The binder covers a surface of helices, strands and loops on a transcription factor zinc-finger domain-containing protein from Myxococcia. This surface offers nonpolar side chains, exposed backbone and a few charges. All structures and binding outcomes here are computed, and none comes from an experiment.

Target sequence, possibly one domain of the protein: MDCPRCSVELNEIAHEDSAVQRCAECGGIWVGDAADLNKVLLHANLPALSALGGYVNADEISGMCPACNVDLVVVEGGEKRSLAYDTCESCGGIWVDGTEDEPAAELDWKGATSQVVAFFKAFAKKK

Starting minibinder, 83 residues: SAEIERLMRETDEAIEELAEYIDDPRQAAFQVRQNRAAVVVARQLAEQGRPPQVTEFLRTELAALRDRLPEELRARIDEILNQ

Modelled complex:
């Protein structure tokens, strides 16, 4: 699996039956299994992704799906639709960009999922 | 439990109804995929013996579906959520 931004190989971060994939170069995170994403959100007292909404912007191409090698599409949300993540229409995986100029070389499950949770907390804010 | 099975059945039914009412096919496919993924999580949690967490999760999911459905389809869901 390759990073849709940097094309380097993603690093798997596993916990129990769940896993995410992280780019050590940009800090972005791929969650290829929607059940894993929803478990992460639930443990953080957030609604499932389905309840958070989001507007698909299929006119914006944002890199290649790490699993399927098809274009990712953008999902917009948060206040004034100012936040975006990417999703694969083929497999349903999601990509959240890293936010730091020099991300840590390694993260564990707690660090990676905290990053995802922080993004979706902001995404959950309406209006 | 019987409540969880009922909530799962009603959530699945609401997902099918929602698919008919979203005009943009890509938006519809995205929304349906995410709703079905939530039901998968609920089933997994139920298998782990976590009924209160599963019940609240499914009720939140069903309420979000309700808000996306036309008003004439909400009454059945509202009866379920008021139980």
């Amino acid at each position: 699996m390759d990073c849709p931004r940097c094309s380097v190989e993603l690093n798997e971060i596993a916990h129990e039956d769940s896993a995410v994939q992280r780019c050590a170069e940009c800090g972005g995170i791929w969650v290829g299994d929607a059940a894993d994403l929803n478990k992460v959100l639930l443990h953080a007292n957030l609604p499932a992704l389905s309840a958070l909404g989001g507007y698909v912007n299929a006119d914006e191409i944002s890199g290649m799906c790490p699993a399927c090698n098809v274009d990712l599409v953008v999902v917009e949300g948060g206040e004034k639709r100012s936040l975006a993540y990417d999703t694969c229409e083929s497999c349903g995986g999601i990509w959240v960009d890293g936010t730091e100029d020099e991300p840590a070389a390694e993260l564990d499950w707690k660090g990676a999922t905290s990053q995802v949770v922080a993004f979706f907390k902001a995404f959950a804010k309406k209006k | 439990s019987a409540e969880i099975e009922r909530l799962m059945r009603e959530t699945d039914e609401a997902i099918e109804e929602l698919a008919e009412y979203i005009d943009d096919p890509r938006q519809a496919a995205f929304q349906v995929r995410q709703n079905r993924a939530a039901v998968v999580v609920a089933r997994q949690l139920a298998e782990q013996g976590r009924p209160p967490q599963v019940t609240e999760f499914l009720r939140t999911e069903l309420a979000a579906l309700r808000d996306r459905l036309p008003e004439e389809l909400r009454a059945r869901i509202d009866e379920i959520l008021n139980q």

The binder's second helix supplies most of the starting interface. Its Arg26, Gln27, Phe30 and Arg33 meet the target's strands and loops, while its Gln31, Gln34, Asn35, Val41 and Gln44 face the target's helices. The third helix adds Phe57, Glu61 and Ala64. Each variant is made from, and compared with, the best design so far, called the parent.

## Variant 1: L45I and R50I

Together, L45I and R50I are predicted to be very damaging. Ile45 in the second helix rests against target Leu42, which leucine only grazed, while loop residue 50 gives up a marginal contact with target His43. Binder Arg33 also loses hydrogen bonds to the backbone of target Ser90 and Cys91. Isoleucine suits helices less well than leucine, but the local contacts hardly explain so large a penalty.

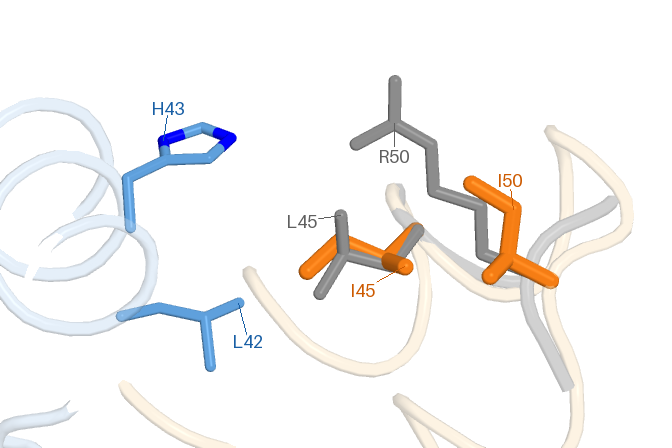
L45I and R50I near target Leu42 and His43, with old side chains gray, new ones orange and target residues blue. Only one of the repeated predictions is pictured each time, with dashes for its possible hydrogen bonds; only those that persist from model to model count as bonds in the text.

## Variant 2: Q31L, N35F and V40P

With Q31L, N35F and V40P, predicted affinity falls sharply. The binder's Leu31 cannot make glutamine's hydrogen bond to the backbone of target Ser50, although its Phe35 still touches that serine. Binder position 40 has no stable target contact before or after, but proline lacks an amide hydrogen and may distort the main binding helix.

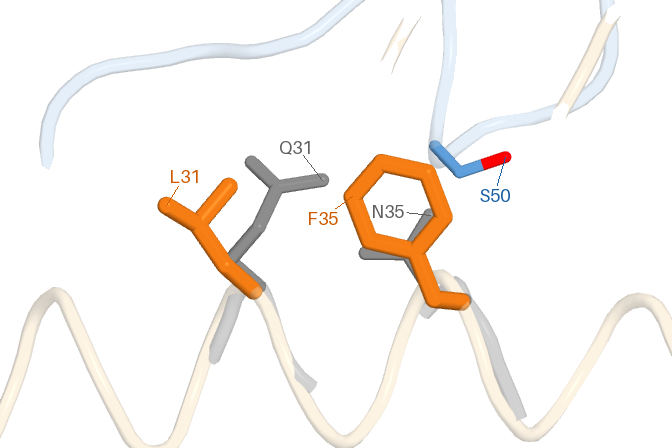
N35F and Q31L beside target Ser50.

## Variant 3: N35H

N35H is predicted to be tolerated, and the parent stays. Histidine lies against target Ser50 as asparagine did, suggesting that there is room for a ring. Binder Gln31 loses its hydrogen bond to that serine's backbone at no evident net cost.

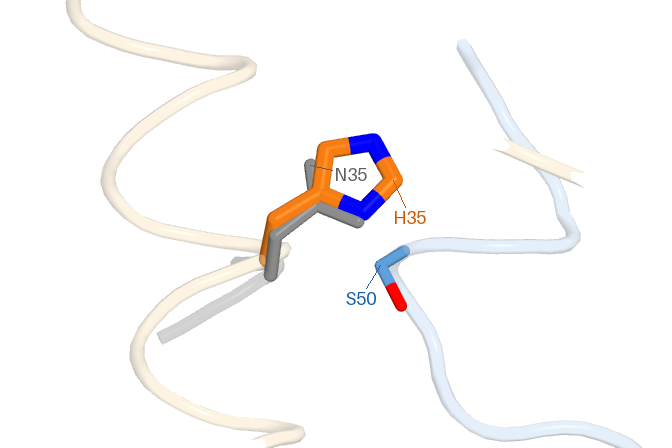
N35H beside target Ser50.

## Variant 4: N35H and Q44H

Pairing N35H with Q44H is predicted to impair binding. Since N35H alone is neutral, suspicion falls on binder His44, which touches target Lys39 but lacks glutamine's hydrogen bond to it. Binder Gln31 and Arg33 also lose bonds to the target backbone, and a new one from binder Arg68 to target Ala51 apparently does not compensate.

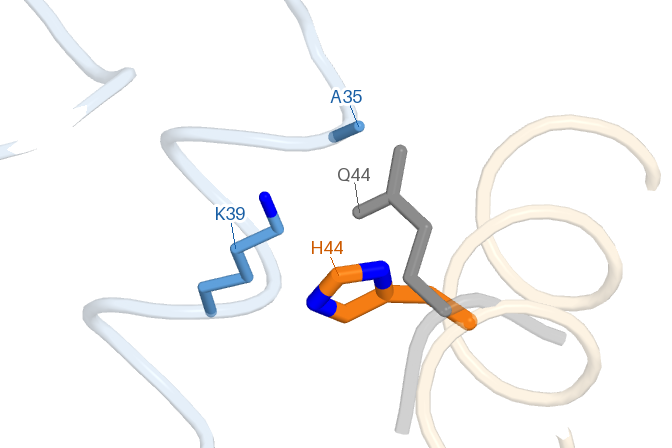
Q44H with target Ala35 and Lys39.

## Variant 5: Q27V, F30W and Q44D

The predicted effect of Q27V, F30W and Q44D is strongly negative. The variant cannot be placed reliably on the target, so only the old contacts offer clues. In the parent, Gln27 hydrogen bonds to the backbone of target Gly54 and Val56, and Phe30 sits against target Val56, Val75 and Thr87. Valine cannot make those bonds, tryptophan may be too bulky, and aspartate may be too short to reach target Lys39.

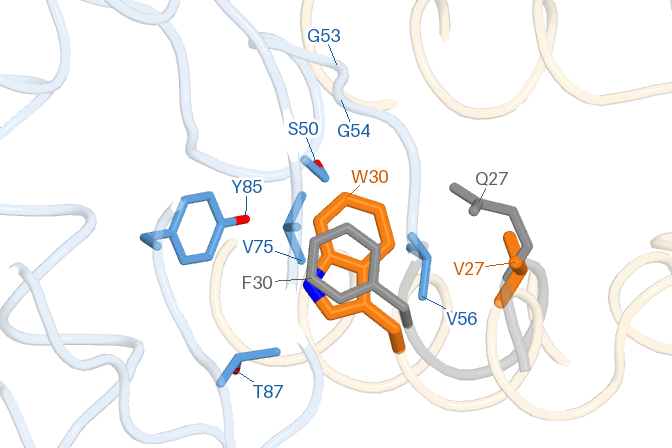
F30W and Q27V with target residues including Gly54, Val56, Val75 and Thr87.

## Variant 6: F30L and N35G

F30L with N35G is predicted to be harmless, though it does not displace the parent. Of phenylalanine's partners, the smaller leucine keeps only target Val75, and glycine scarcely reaches target Ser50. Binder Arg33 loses contacts too. Compensation may come from binder Gln27, now resting on target Val56, and binder Gln34, now hydrogen bonded to target Tyr85.

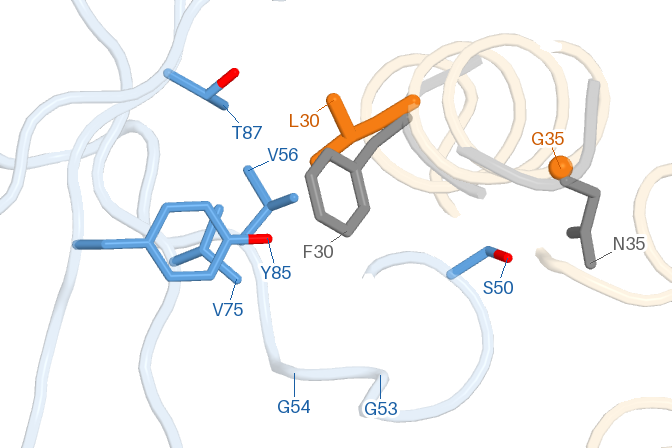
F30L and N35G with target residues including Ser50, Val56, Val75 and Tyr85.

## Variant 7: Q31H

On its own, Q31H is predicted to be harmful. The side chain trades a backbone hydrogen bond at target Ser50 for one at target Gly54 and lies over target Gly53. Binder Gln27 loses its own bond to that Gly54, while settling against target Tyr55 and Val56. The two binder residues may compete for the same stretch of backbone.

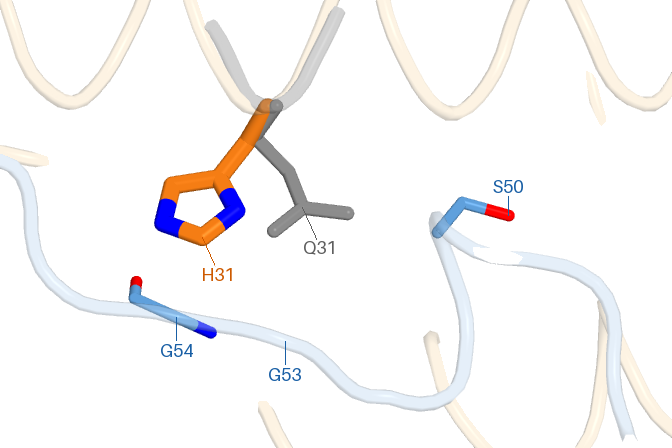
Q31H with target Ser50, Gly53 and Gly54.

## Variant 8: M8L, N35H and Q44E

Predicted affinity rises with M8L, N35H and Q44E, and this variant becomes the parent. Binder Glu44 turns the hydrogen bond with target Lys39 into a salt bridge, keeping glutamine's reach while adding a complementary charge. This is the likeliest cause, since N35H alone is neutral and Leu8, in the binder's first helix, has no lasting target contact. No variant isolates it, however. Elsewhere, binder Val40 meets target Ala35, and binder Gln31 takes over from Gln27 in bonding to target Gly54.

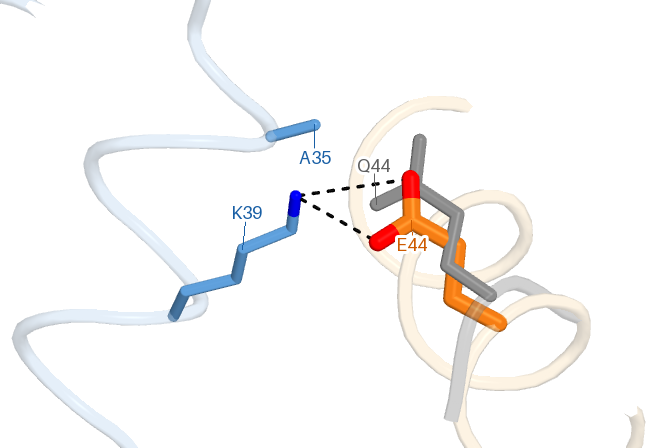
Q44E with target Ala35 and Lys39.

## Variant 9: F57L

F57L is predicted to improve binding and is carried forward. Leucine in the third helix keeps the contact with target Leu42 and gives up that with target Ala48. Binder Val41 now touches target Lys39, and the bond to target Gly54 returns to binder Gln27. A smaller side chain may let the helices settle more comfortably, though the contacts give no clear reason.

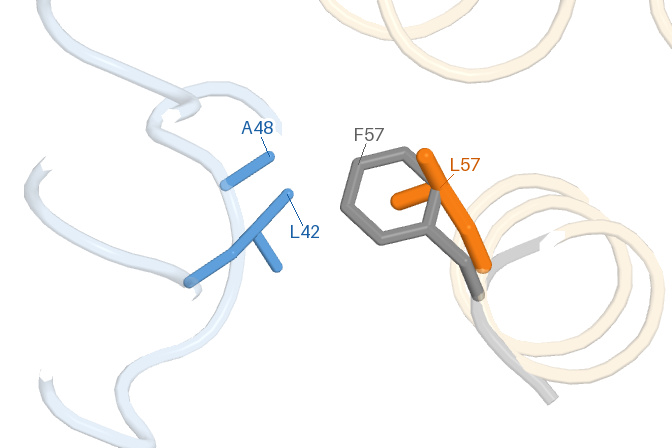
F57L with target Leu42 and Ala48.

## Variant 10: Q31H and Q34L

The combination of Q31H and Q34L is predicted to be advantageous, and both changes pass into the parent. Binder Leu34 covers target Leu49 and Ser50 as glutamine did, but offers the target leucine a nonpolar partner. Binder residue 31, previously only brushing target Gly54, now bonds to its backbone in place of binder Gln27 and lies over target Gly53.

Q31H is predicted to be harmful in the starting design, so context matters. Here the glutamine has no bond to target Ser50 left to lose, which may make the exchange cheaper. Alternatively, Q34L may supply the whole gain.

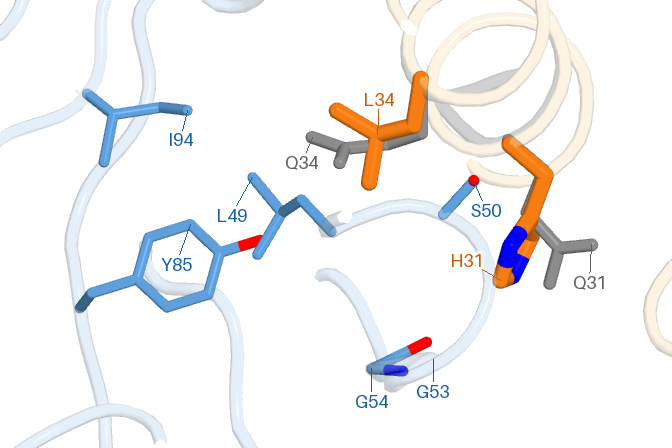
Q34L and Q31H with target residues including Leu49, Ser50, Gly53 and Gly54.

## Variant 11: V41I and A64L

V41I and A64L leave predicted affinity about level, and neither is kept. Both larger side chains reach further, binder Ile41 to target Asn38 and binder Leu64 to target Ser50. Binder Leu57, however, parts from target Leu42, so the added bulk may simply shift contact from one place to another.

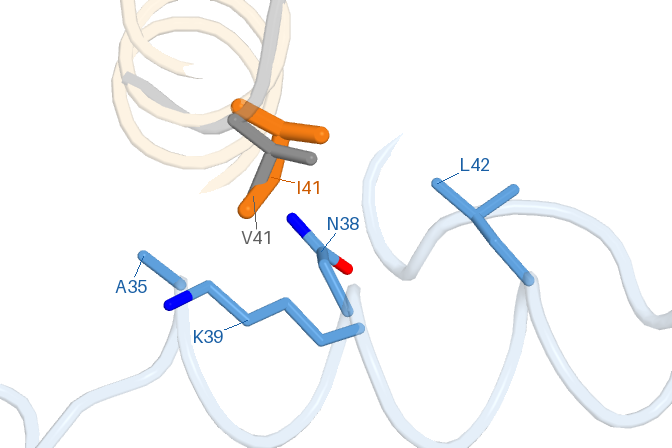
V41I with target Ala35, Asn38, Lys39 and Leu42.

## Variant 12: Q27I and R33E

Q27I and R33E are predicted to impair binding severely. The binder sits differently, and neither new residue holds a contact. Isoleucine forfeits glutamine's contact with target Tyr55 and its backbone hydrogen bond to target Val56. Glutamate loses arginine's contact with target Gly92 and may be repelled by nearby target Glu89. Either change could be responsible.

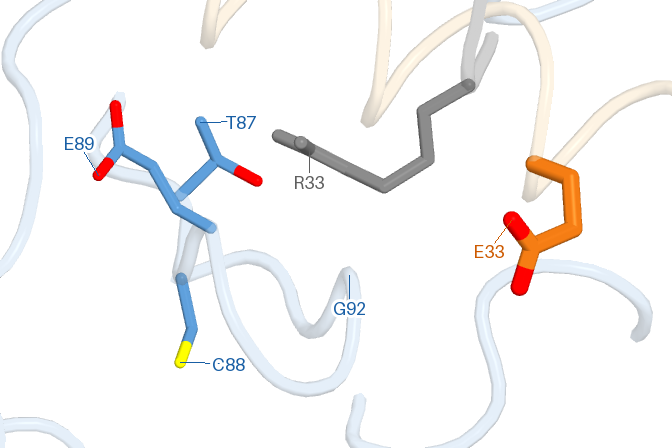
R33E with target Thr87, Cys88, Glu89 and Gly92.

## Variant 13: F30L and V41S

For F30L with V41S, the predicted effect is negative. Leucine retains target Val56 and Val75 but not target Gly54 and Thr87. Serine replaces valine's packing against target Ala35 and Lys39 with hydrogen bonds to target Asn38 and the Ala35 backbone. Because F30L is tolerated in variant 6, albeit in another background, the serine may be the costlier change: new hydrogen bonds need not repay the loss of nonpolar contact.

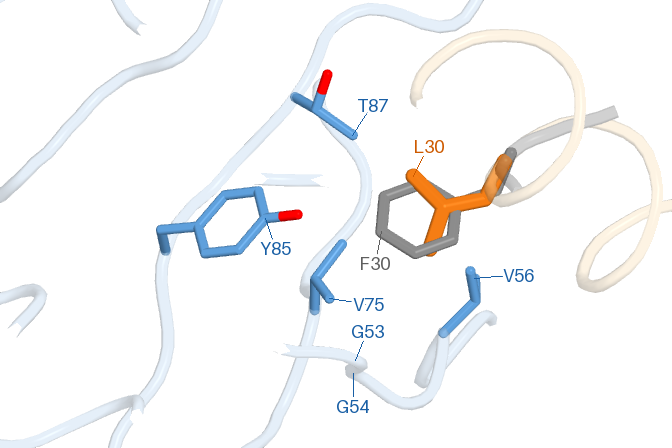
F30L with target residues including Gly54, Val56, Val75 and Thr87.

## Variant 14: H31S, R33K and H35S

Predicted affinity falls with H31S, R33K and H35S. Binder Ser31 loses histidine's hold on target Gly53 and Gly54, and binder Ser35 only skims target Ser50. Binder Lys33 still meets target Gly92 and adds a bond to the backbone of target Glu89. The shortened side chains, especially at position 31, therefore seem the likelier cause.

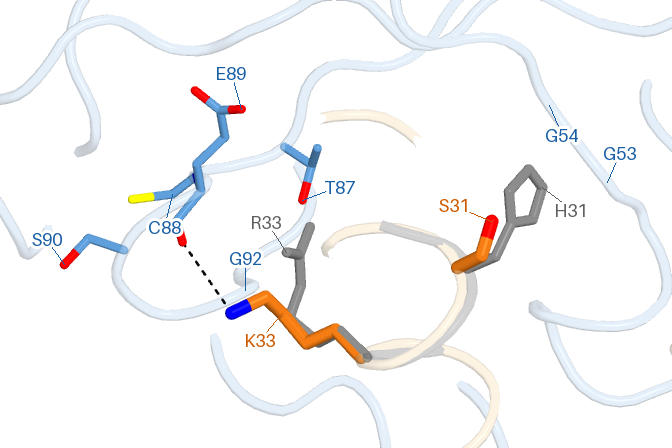
R33K and H31S with target residues including Gly53, Gly54, Glu89 and Gly92.

## Variant 15: R26Y, R33E and L34V

R26Y, R33E and L34V together are predicted to be highly damaging. No trustworthy bound arrangement emerges. Tyrosine cannot reproduce the salt bridge from binder Arg26 to target Glu89, and R33E would put a like charge near that glutamate. Valine may also fall short of target Leu49. A charge mismatch is plausible, and would fit variant 12 as well.

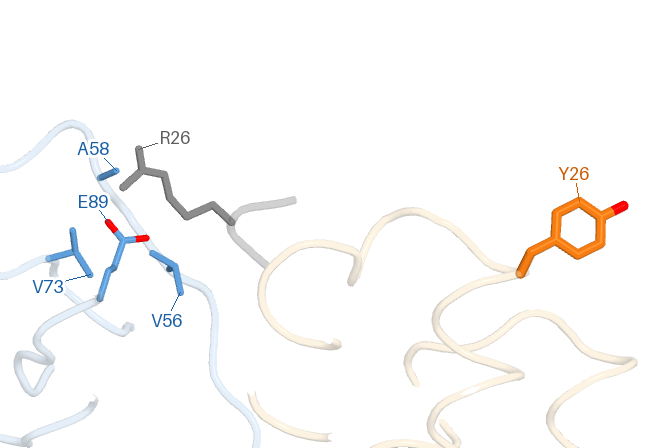
R26Y, laid onto the parent's pose, with target Val56, Ala58, Val73 and Glu89.

## Variant 16: A2R

The predicted effect of A2R is neutral, and the change is not kept. Neither alanine nor arginine engages the target from this site at the start of the binder's first helix, which probably explains the indifference.

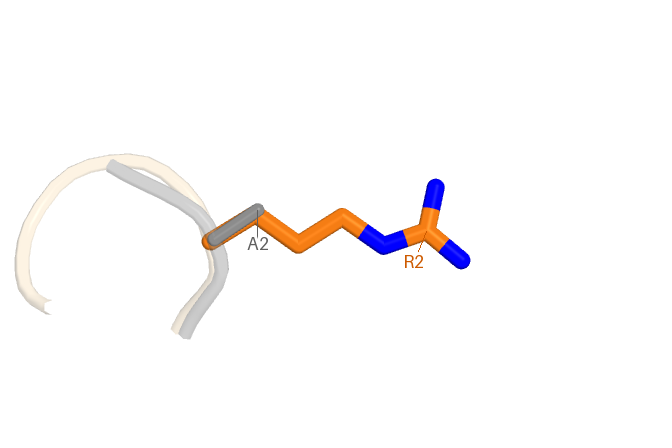
A2R, with no target residue close enough to be drawn.

## Variant 17: A38K

A38K is predicted to be harmful. The alanine, in the binder's second helix, lightly touches target Asn38, Ala48 and Ser50. Lysine presses against target Ala48, while binder Ala64 loses contact with target Ala51. A long, charged side chain may wedge the surfaces apart here.

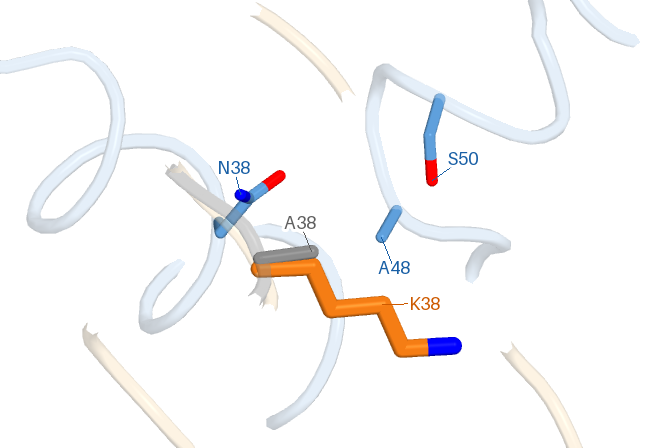
A38K with target Asn38, Ala48 and Ser50.

## What the target asks of a binder

The best design is variant 10, which carries M8L, Q31H, Q34L, N35H, Q44E and F57L and is predicted to bind far better than the starting design.

Final sequence: SAEIERLLRETDEAIEELAEYIDDPRQAAFHVRLHRAAVVVARELAEQGRPPQVTELLRTELAALRDRLPEELRARIDEILNQ

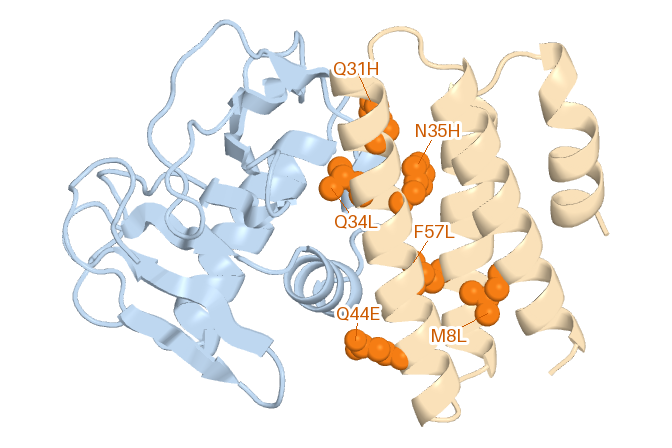
The final complex, with the target pale blue, the binder pale orange and side chains that differ from the start as orange spheres.

Along the target's strands and loops, the predictions favor positive binder residues at 26 and 33 near target Glu89, with binder Gln27 and His31 bonding to the backbone of target Val56 and Gly54. The histidine is favored only in the company of other changes. Binder position 30 suits a nonpolar side chain against target Val75, with phenylalanine covering more than leucine.

Along the target's helices, they favor binder Leu34 against target Leu49, valine or isoleucine at binder position 41 against target Ala35, binder Glu44 opposite target Lys39, and leucine over phenylalanine at binder position 57 beside target Leu42. Binder position 35 appears permissive, whereas 38 seems best left small.

The predictions disfavor proline in the binding helix, negative charge at binder position 33, nonpolar replacements at 27, serine at 31 or 41, histidine at 44, and the isoleucine pair at 45 and 50. Most of these preferences come from changes made in combination, so each remains an inference about its own position.